# Design review: a helical minibinder against MraZ

This site on MraZ, a transcriptional regulator from Nitrosospira multiformis, mixes nonpolar side chains with polar groups and positive charges. A binder has to cover the nonpolar surface while supplying partners for any polar groups it takes away from water.

Target sequence: MFRGGTPVSLDNKGRLAVPARYRETLISLCAGHLIVTADPSKCLLIYPQPVWEPIEQKLNSLSSFNPQTRSLQRLLVGNACDVEMDGVGRILVPPSLRAFAGLNKEVVLVGQGAKFELWDSEKWNLQMESALAFRDGIPQELEGFSL

Starting design, an 80-residue minibinder: GPLTPEQRRQIRAIAADAERIKRAAEGYIAELYSKLERVGADSPAGKKALRLIRSELNAASNLAPYLIDQVEEVIRSENQ

The two are predicted to dock like this:
Amino acid sequence: MFRGGTPVSLDNKGRLAVPARYRETLISLCAGHLIVTADPSKCLLIYPQPVWEPIEQKLNSLSSFNPQTRSLQRLLVGNACDVEMDGVGRILVPPSLRAFAGLNKEVVLVGQGAKFELWDSEKWNLQMESALAFRDGIPQELEGFSL
Amino acid sequence: GPLTPEQRRQIRAIAADAERIKRAAEGYIAELYSKLERVGADSPAGKKALRLIRSELNAASNLAPYLIDQVEEVIRSENQ
Repeated sequence: MFRGGTPVSLDNKGRLAVPARYRETLISLCAGHLIVTADPSKCLLIYPQPVWEPIEQKLNSLSSFNPQTRSLQRLLVGNACDVEMDGVGRILVPPSLRAFAGLNKEVVLVGQGAKFELWDSEKWNLQMESALAFRDGIPQELEGFSL
Repeated sequence: GPLTPEQRRQIRAIAADAERIKRAAEGYIAELYSKLERVGADSPAGKKALRLIRSELNAASNLAPYLIDQVEEVIRSENQ
């Protein structure tokens, strides 16, 4: 569905223009209603609202004494912010979330299936360098998966 | 016992993140509060400003427990 990284710039207010190729799909899927939240990798996640709702319901239904699960619930659900794409295709990235992700003027919007990740450009370049230099091989979830 | 140099670096980085988030939230809330004073709390623009203040306060207050968890993880690290 959504694929690839698109370099974009934040303006002085913290708005970004959603790439034109995604705008019609986002209007059709969610009327431009999006959810922005924080990720442990220090990037932001951006979901169309209908994609987010089942994820939020599942996260809220988890009852756990596991501290890692509680920490993830606080981060993902506790920081979820409703944002709307405006008439010219821009969204405002909330200031606390921009600060959390260390977003400067130059960012990368990365399509990943049904959602986006929003990265500072320098951090994204570091992520790509780390992926190319695999230290422990392919992640366990992908063992047996052929590229 | 004393923190390792790596633990000190990680905790300083977390503290720097917390300070950046706090400043961003304070700045935006101050902007919204100034708008609220100008337009009045009962106006449509004032009600929107109040919702945005609440949203920003909620985000900042939910990031604080996450950062505390990160500090605790640094202290518990097996690789000192």

Every complex described here is modeled, and every binding outcome is a prediction, not a measurement.

Helix 1 of the binder lies against target P95, S96, A99 and F100 and reaches K42. Helix 2 shares much of that surface and extends over target S71, R74, L75, G78 and N79. Each trial mutates the working design, meaning the best so far, and is judged against it.

## The surface around target P95 and G78

Trial 1 makes Y28→V in helix 1, where the tyrosine rests against target P95. Looking at this mutation, the predicted binding verdict is unfavorable. The model finds no reliable pose, so the valine's contacts are unknown. Aromatic rings stack well on proline, and valine is probably too short to do the same job. The starting design stays in place.

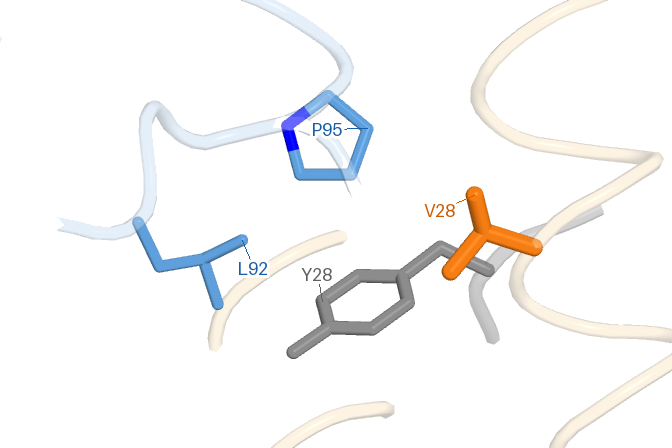
Y28→V beside target L92 and P95, with the old side chain in gray, the new one in orange and target residues in blue. These views use one predicted model apiece and draw its polar contacts as dashes; the text counts only contacts that most of the models share.

Trial 2 combines I21→Q in helix 1 with N58→L in helix 2. The isoleucine sits against target S96, A99 and F100, while the asparagine grazes G78. Binding is predicted to weaken relative to the working design, and the variant has no dependable placement. A polar amide may be a poor cover for target A99 and F100, though either mutation could be responsible.

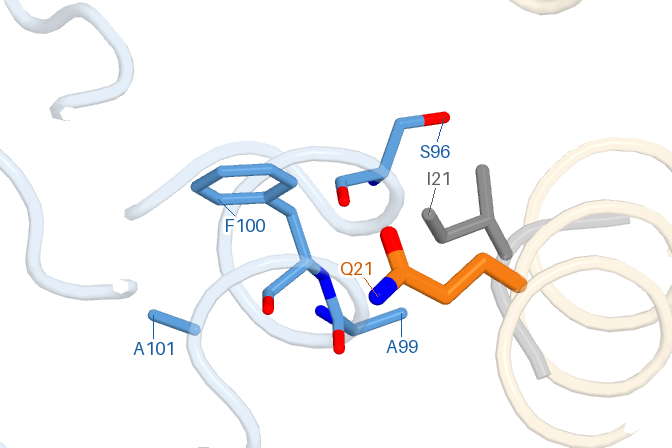
I21→Q, overlaid on the earlier design's pose, near target S96, A99, F100 and A101.

Trial 3 pairs A24→I in helix 1 with N62→Y in helix 2. The alanine touches target P95, and the asparagine lies against G78 and hydrogen-bonds to its backbone. What is modeled here is added bulk on both helices, and it appears to impair binding. No clear pose emerges. Both positions already sit close to the target, so crowding is a plausible cause.

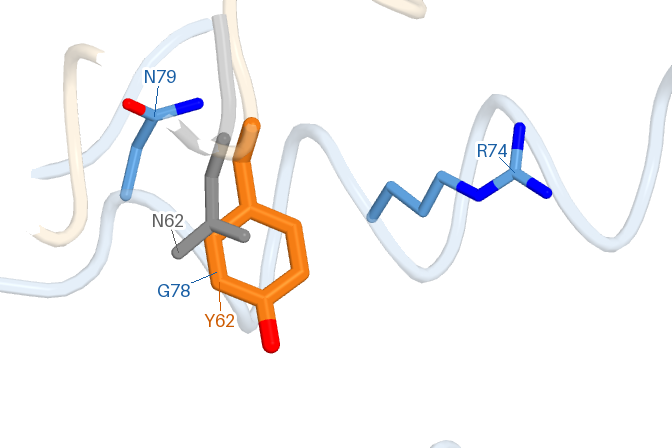
N62→Y near target R74, G78 and N79.

## The surface around target S96 and F100

Trial 4 makes R20→V and E56→L. Binder R20, in helix 1, only brushes target A99. Binder E56, in helix 2, contacts target P95 and S96 and hydrogen-bonds to the serine's backbone and side chain. For this pair, the computed verdict is unfavorable, and the binder's position is uncertain. Leucine's side chain cannot form those hydrogen bonds, which is a likely cost, although it is not tested alone.

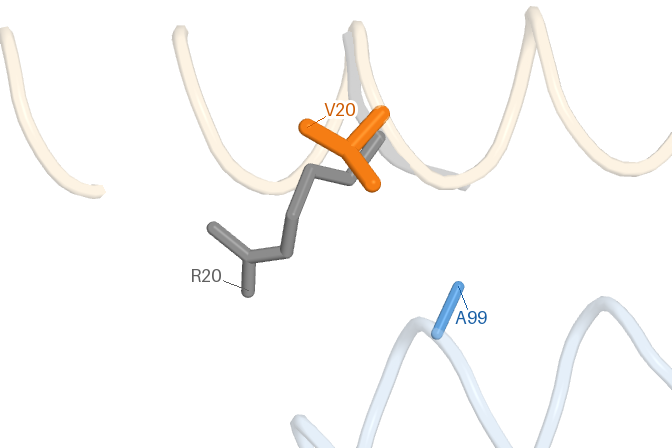
R20→V, superimposed on the earlier design's pose, beside target A99.

Trial 5 introduces A60→E and L63→Y in helix 2. The alanine lightly touches target S96, and the leucine nestles among N79, S96 and F100. The predicted call is weaker binding than in the working design. The new contacts cannot be assigned. Tyrosine may be too large for the leucine's space, and the glutamate may be repelled by binder E56, one turn away.

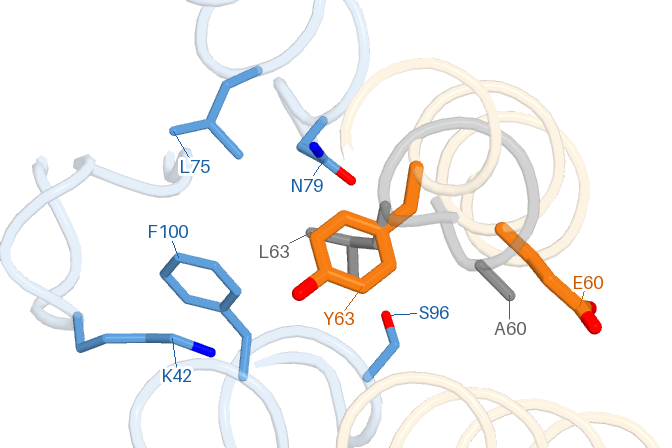
L63→Y and A60→E with target K42, L75, N79, S96 and F100.

Trial 6 makes Y28→G and E56→G, at two residues that contact target P95, with the glutamate also bonding to S96. The model here lacks both side chains, and their removal appears to impair binding. It yields no trustworthy pose. Besides giving up those contacts, glycine tends to destabilize helices, so both the interface and the fold may suffer.

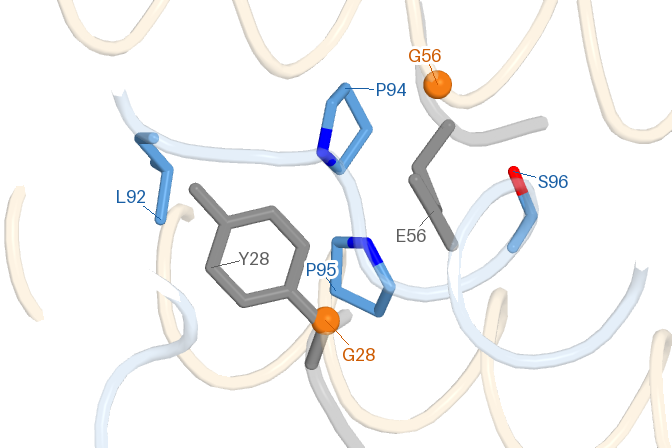
E56→G and Y28→G with target L92, P94, P95 and S96.

Trial 7 couples R20→E with L63→Y. The arginine skims target A99, and the leucine meets N79, S96 and F100. The predicted verdict on this combination is unfavorable, again without a settled pose. Two weaker variants now share the tyrosine, which suggests a poor fit without proving it, since the charge reversal could also contribute. The starting design remains the working design.

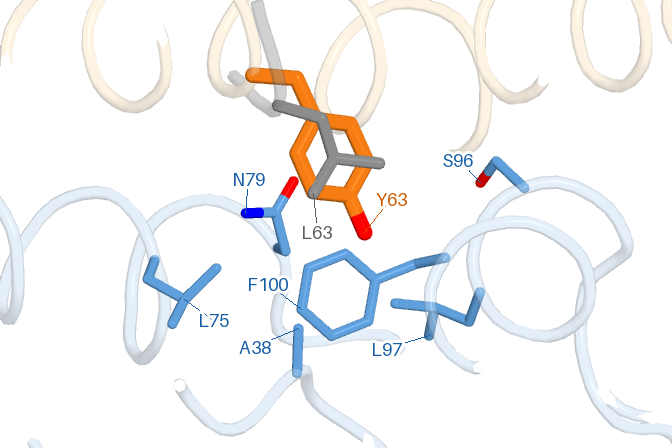
L63→Y among target A38, L75, N79, S96, L97 and F100.

## Helix 2 along target S71 to C81

Trial 8 makes P65→W and D69→P. The proline leans on target R74, while the aspartate forms a salt bridge with R74 and a hydrogen bond with S71. Predicted binding is essentially unchanged relative to the working design, and neither mutation is kept. The tryptophan still contacts R74, but the new proline loses both polar interactions and scarcely reaches S71. Either those interactions contribute little or the two mutations offset each other.

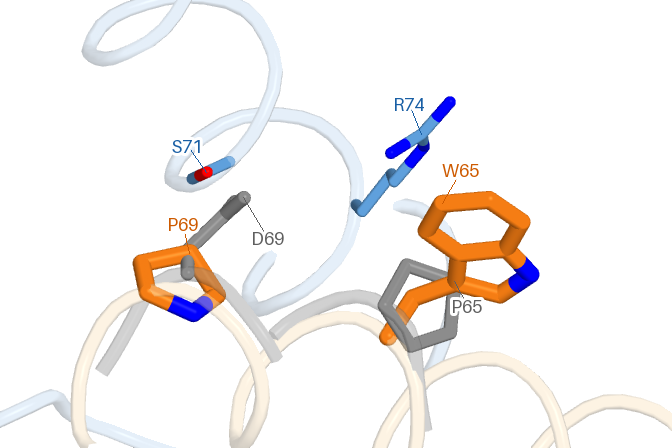
D69→P and P65→W beside target S71 and R74.

Trial 9 tests P65→A alone, at the same contact with target R74. This single substitution is modeled, and it appears to enhance binding, so it enters the working design. Alanine touches R74 as proline did, so the contacts do not explain the gain. One possibility is a more regular helix 2, because alanine restores the backbone NH that proline lacks. In trial 8, adding another proline could have hidden such a benefit.

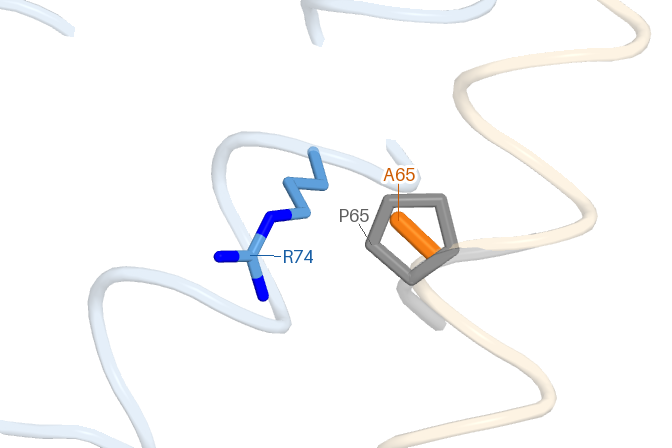
P65→A beside target R74.

Trial 10 makes A59→N and E78→A in helix 2. Binder A59 lightly touches target N79, C81 and S96, and binder E78 has no lasting target contact. Looking at the pair, the predicted verdict is favorable, and both are carried forward. The asparagine adds glancing contacts with target G78, P94 and L97, the new alanine stays off the interface, and binder R20 settles against target A99. Asparagine may fill a gap more completely, but the gain cannot be assigned to one mutation.

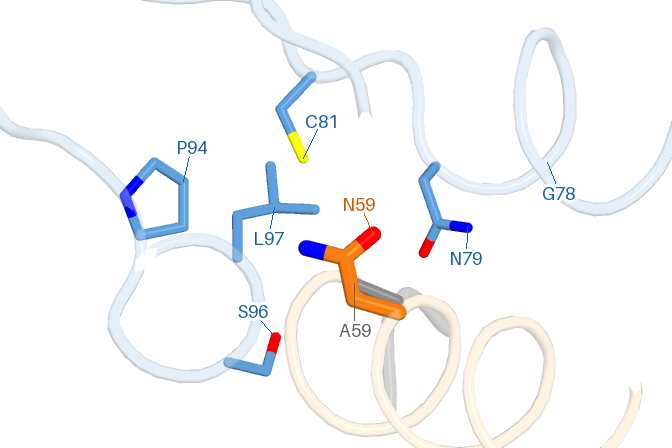
A59→N among target G78, N79, C81, P94, S96 and L97.

Trial 11 combines A60→L and L63→K. The alanine grazes target S96, and the leucine at this stage contacts N79, S96, L97 and F100. The computed call is much weaker binding than in the working design, with no credible pose. Burying a lysine charge beside target L97 and F100 would be costly, and extra bulk at binder position 60 may add to the problem.

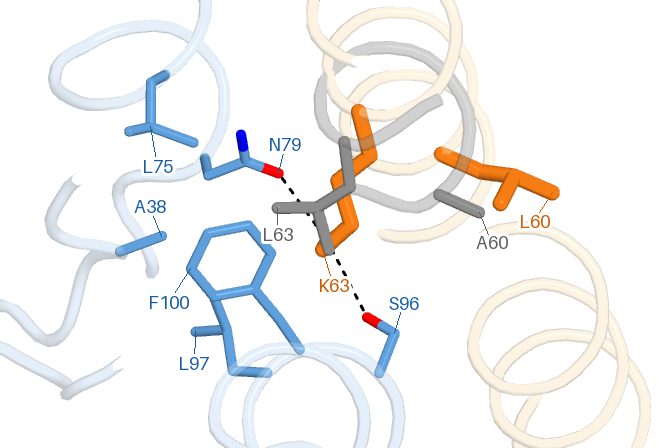
L63→K and A60→L with target A38, L75, N79, S96, L97 and F100.

Trial 12 makes N62→S and Y66→F. The asparagine contacts target G78 and bonds to its backbone, while the tyrosine covers L75 and F100. What is modeled is a modest trimming of both side chains, and it appears to impair binding, so neither mutation is kept. Both replacements retain those contacts, although binder R20 no longer rests on target A99. The contacts at the mutated positions offer no clear explanation.

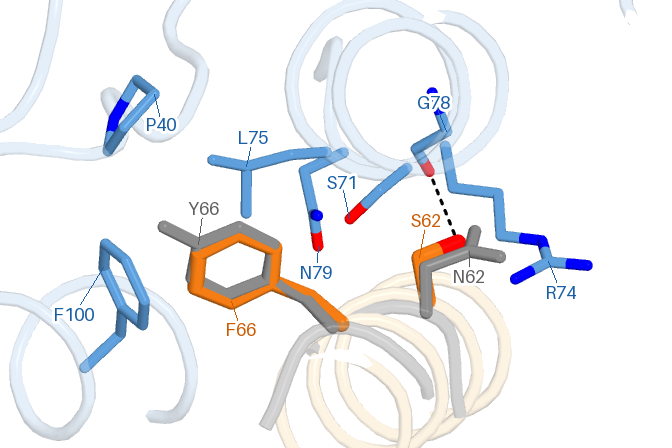
Y66→F and N62→S with target P40, S71, R74, L75, G78, N79 and F100.

## The periphery and the edge near target A99 and K42

Trial 13 introduces L57→R and V74→I, at two helix 2 positions with no consistent target contact. Here the predicted verdict is strongly favorable, and both join the working design. Neither new side chain makes a steady contact either. Elsewhere, packing is lost between binder R20 and target A99 and between binder E56 and target P95, so the contacts do not account for the large gain. A better-supported fold or a more suitable surface charge might, but both ideas are conjecture.

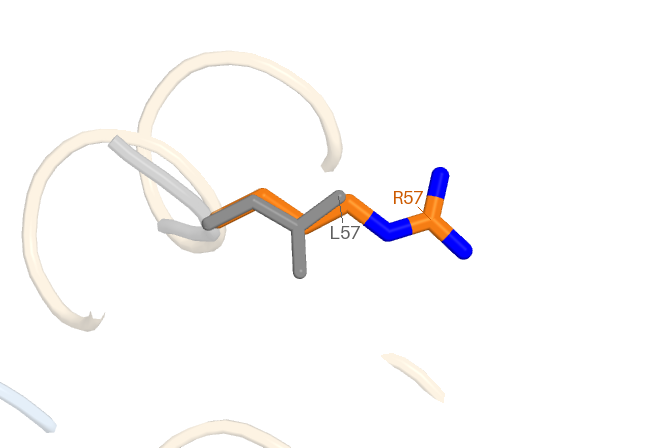
L57→R, with no target residue near enough to be drawn.

Trial 14 makes R20→S and I21→V in helix 1. The arginine now hydrogen-bonds to the backbone of target A99, and the isoleucine touches S96, A99 and F100. The predicted call is about level with the working design, which is retained. Serine only brushes A99, while valine gives up S96 but keeps A99 and F100. Covering those two nonpolar residues may be enough at this edge.

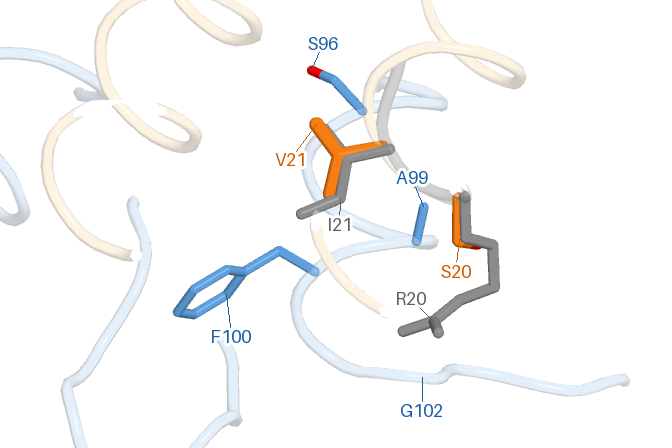
I21→V and R20→S near target S96, A99, F100 and G102.

Trial 15 pairs D17→S with Y33→R, both in helix 1. The aspartate forms a salt bridge with target K42, and the tyrosine has no stable partner on the target. As modeled, the pair appears to leave binding unaffected, and it is not adopted. Serine hardly reaches K42, the new arginine stays off the interface, and binder R20 loses its bond to target A99. The salt bridge may be worth little because water competes for both charges, though compensation by Y33→R is possible.

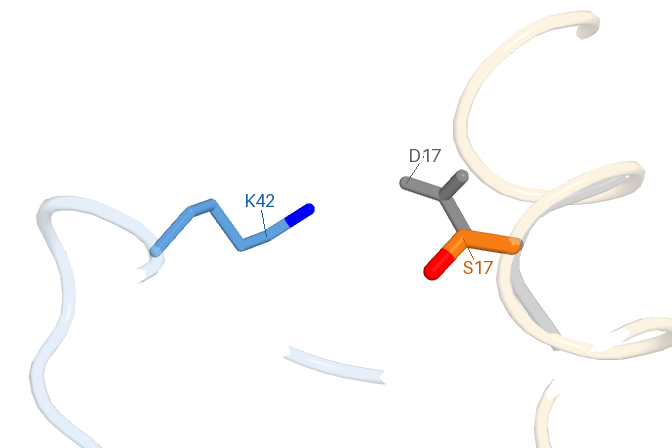
D17→S beside target K42.

## Where both helices meet target S96 to F100

Trial 16 makes E56→Q and L63→V. The glutamate lies against target S96 and hydrogen-bonds to it, and the leucine contacts N79, S96 and F100. Looking at these mutations, the computed verdict is strongly unfavorable, and the binder cannot be placed reliably. Glutamine removes a charge and turns one hydrogen-bond acceptor into a donor, while valine is shorter than leucine and less suited to a helix. Either could disturb the fit around S96.

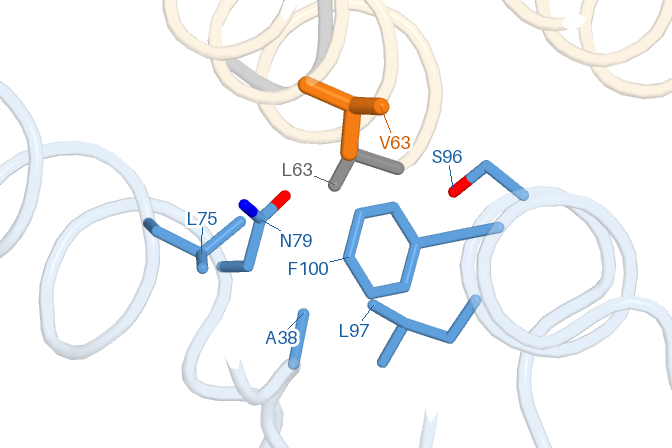
L63→V among target A38, L75, N79, S96, L97 and F100.

Trial 17 isolates I21→V, at the residue spanning target S96, A99 and F100. Predicted binding is about unchanged relative to the working design, so isoleucine stays. Valine again holds A99 and F100 without S96, and binder L67 now contacts F100 too. This position seems to tolerate a slightly smaller nonpolar side chain.

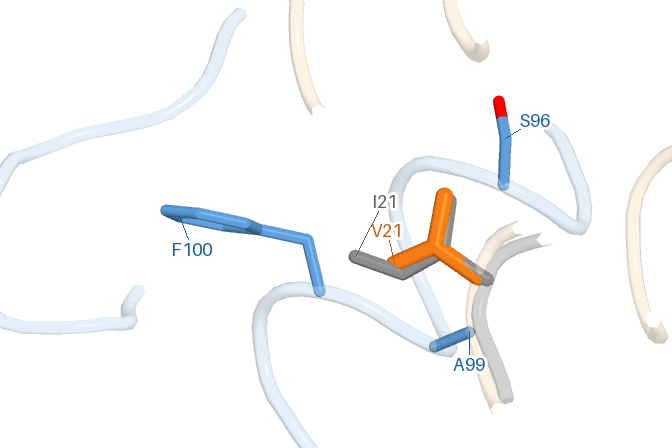
I21→V near target S96, A99 and F100.

Trial 18 combines R20→S and Y33→R. Binder R20 bonds to the backbone of target A99, while binder Y33 makes no regular target contact. The modeled combination appears to leave binding unaffected and is set aside. Serine only skims A99, and the new arginine finds no steady partner. Together with trial 14, this suggests that the backbone hydrogen bond is dispensable.

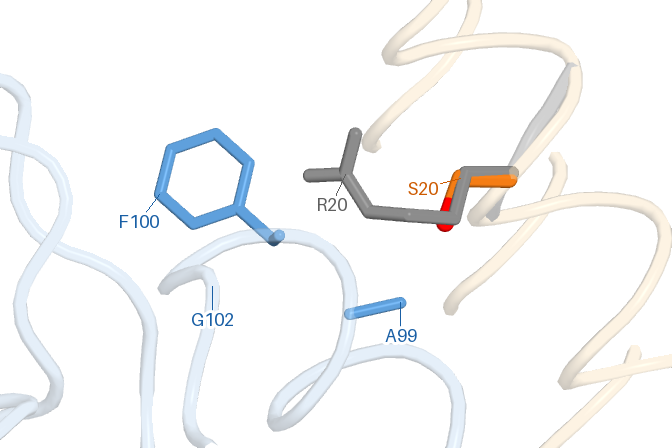
R20→S near target A99, F100 and G102.

Trial 19 makes A25→T in helix 1 and L63→V in helix 2. The alanine just reaches target S96, and the leucine sits among N79, S96 and F100. The predicted verdict is strongly unfavorable, and the working design stands. Threonine keeps the faint S96 contact, valine retains only F100, and binder A24 loses its packing against target P95. Valine seems too short to span the leucine's space, consistent with trial 16, although threonine may also disturb helix 1.

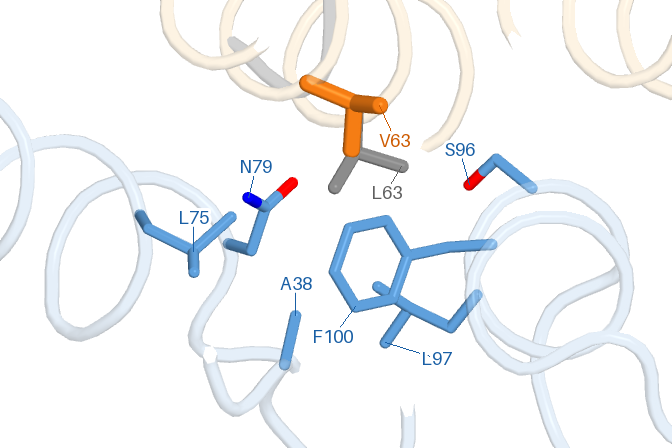
L63→V with target A38, L75, N79, S96, L97 and F100.

## The whole interface

The best design overall comes from trial 13. It carries L57→R, A59→N, P65→A, V74→I and E78→A, and is predicted to bind far better than the starting design, with a confidently modeled interface.

Final sequence: GPLTPEQRRQIRAIAADAERIKRAAEGYIAELYSKLERVGADSPAGKKALRLIRSERNNASNLAAYLIDQVEEIIRSANQ

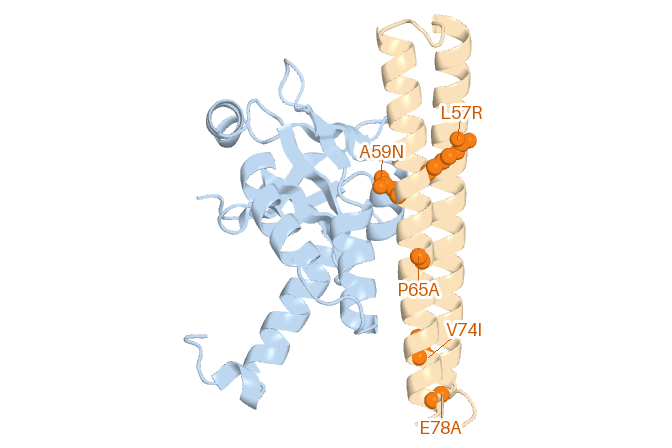
The final complex, with the target in pale blue, the binder in pale orange and side chains that differ from the start as orange spheres.

The predictions favor nonpolar cover over target P95 and F100, with hydrogen-bond partners for S96 and G78. On helix 2, that means leucine at binder position 63 to span target N79, S96 and F100, and glutamate at 56 to bond with S96. Every variant altering either is predicted to be weaker, though each carries a second mutation. Binder N58 and N62 bond to the backbone of target G78, and binder Y66 covers target L75 and F100. Alanine is preferred to proline at binder position 65, facing target R74.

On helix 1, the predictions favor tyrosine at 28 against target P95, probably a small residue at 24, and isoleucine or valine at 21. The polar contacts of binder D17 and R20, and perhaps D69, look replaceable. The pairs A59→N with E78→A and L57→R with V74→I are worth preserving, although their individual contributions are unresolved.

The models argue against charged, aromatic or shorter side chains at binder position 63, and against losing the carboxylate at 56 or the ring at 28. Less firmly, they also discourage a polar residue at 21, added bulk at 24, 60 or 62, and trimming N62 and Y66 together.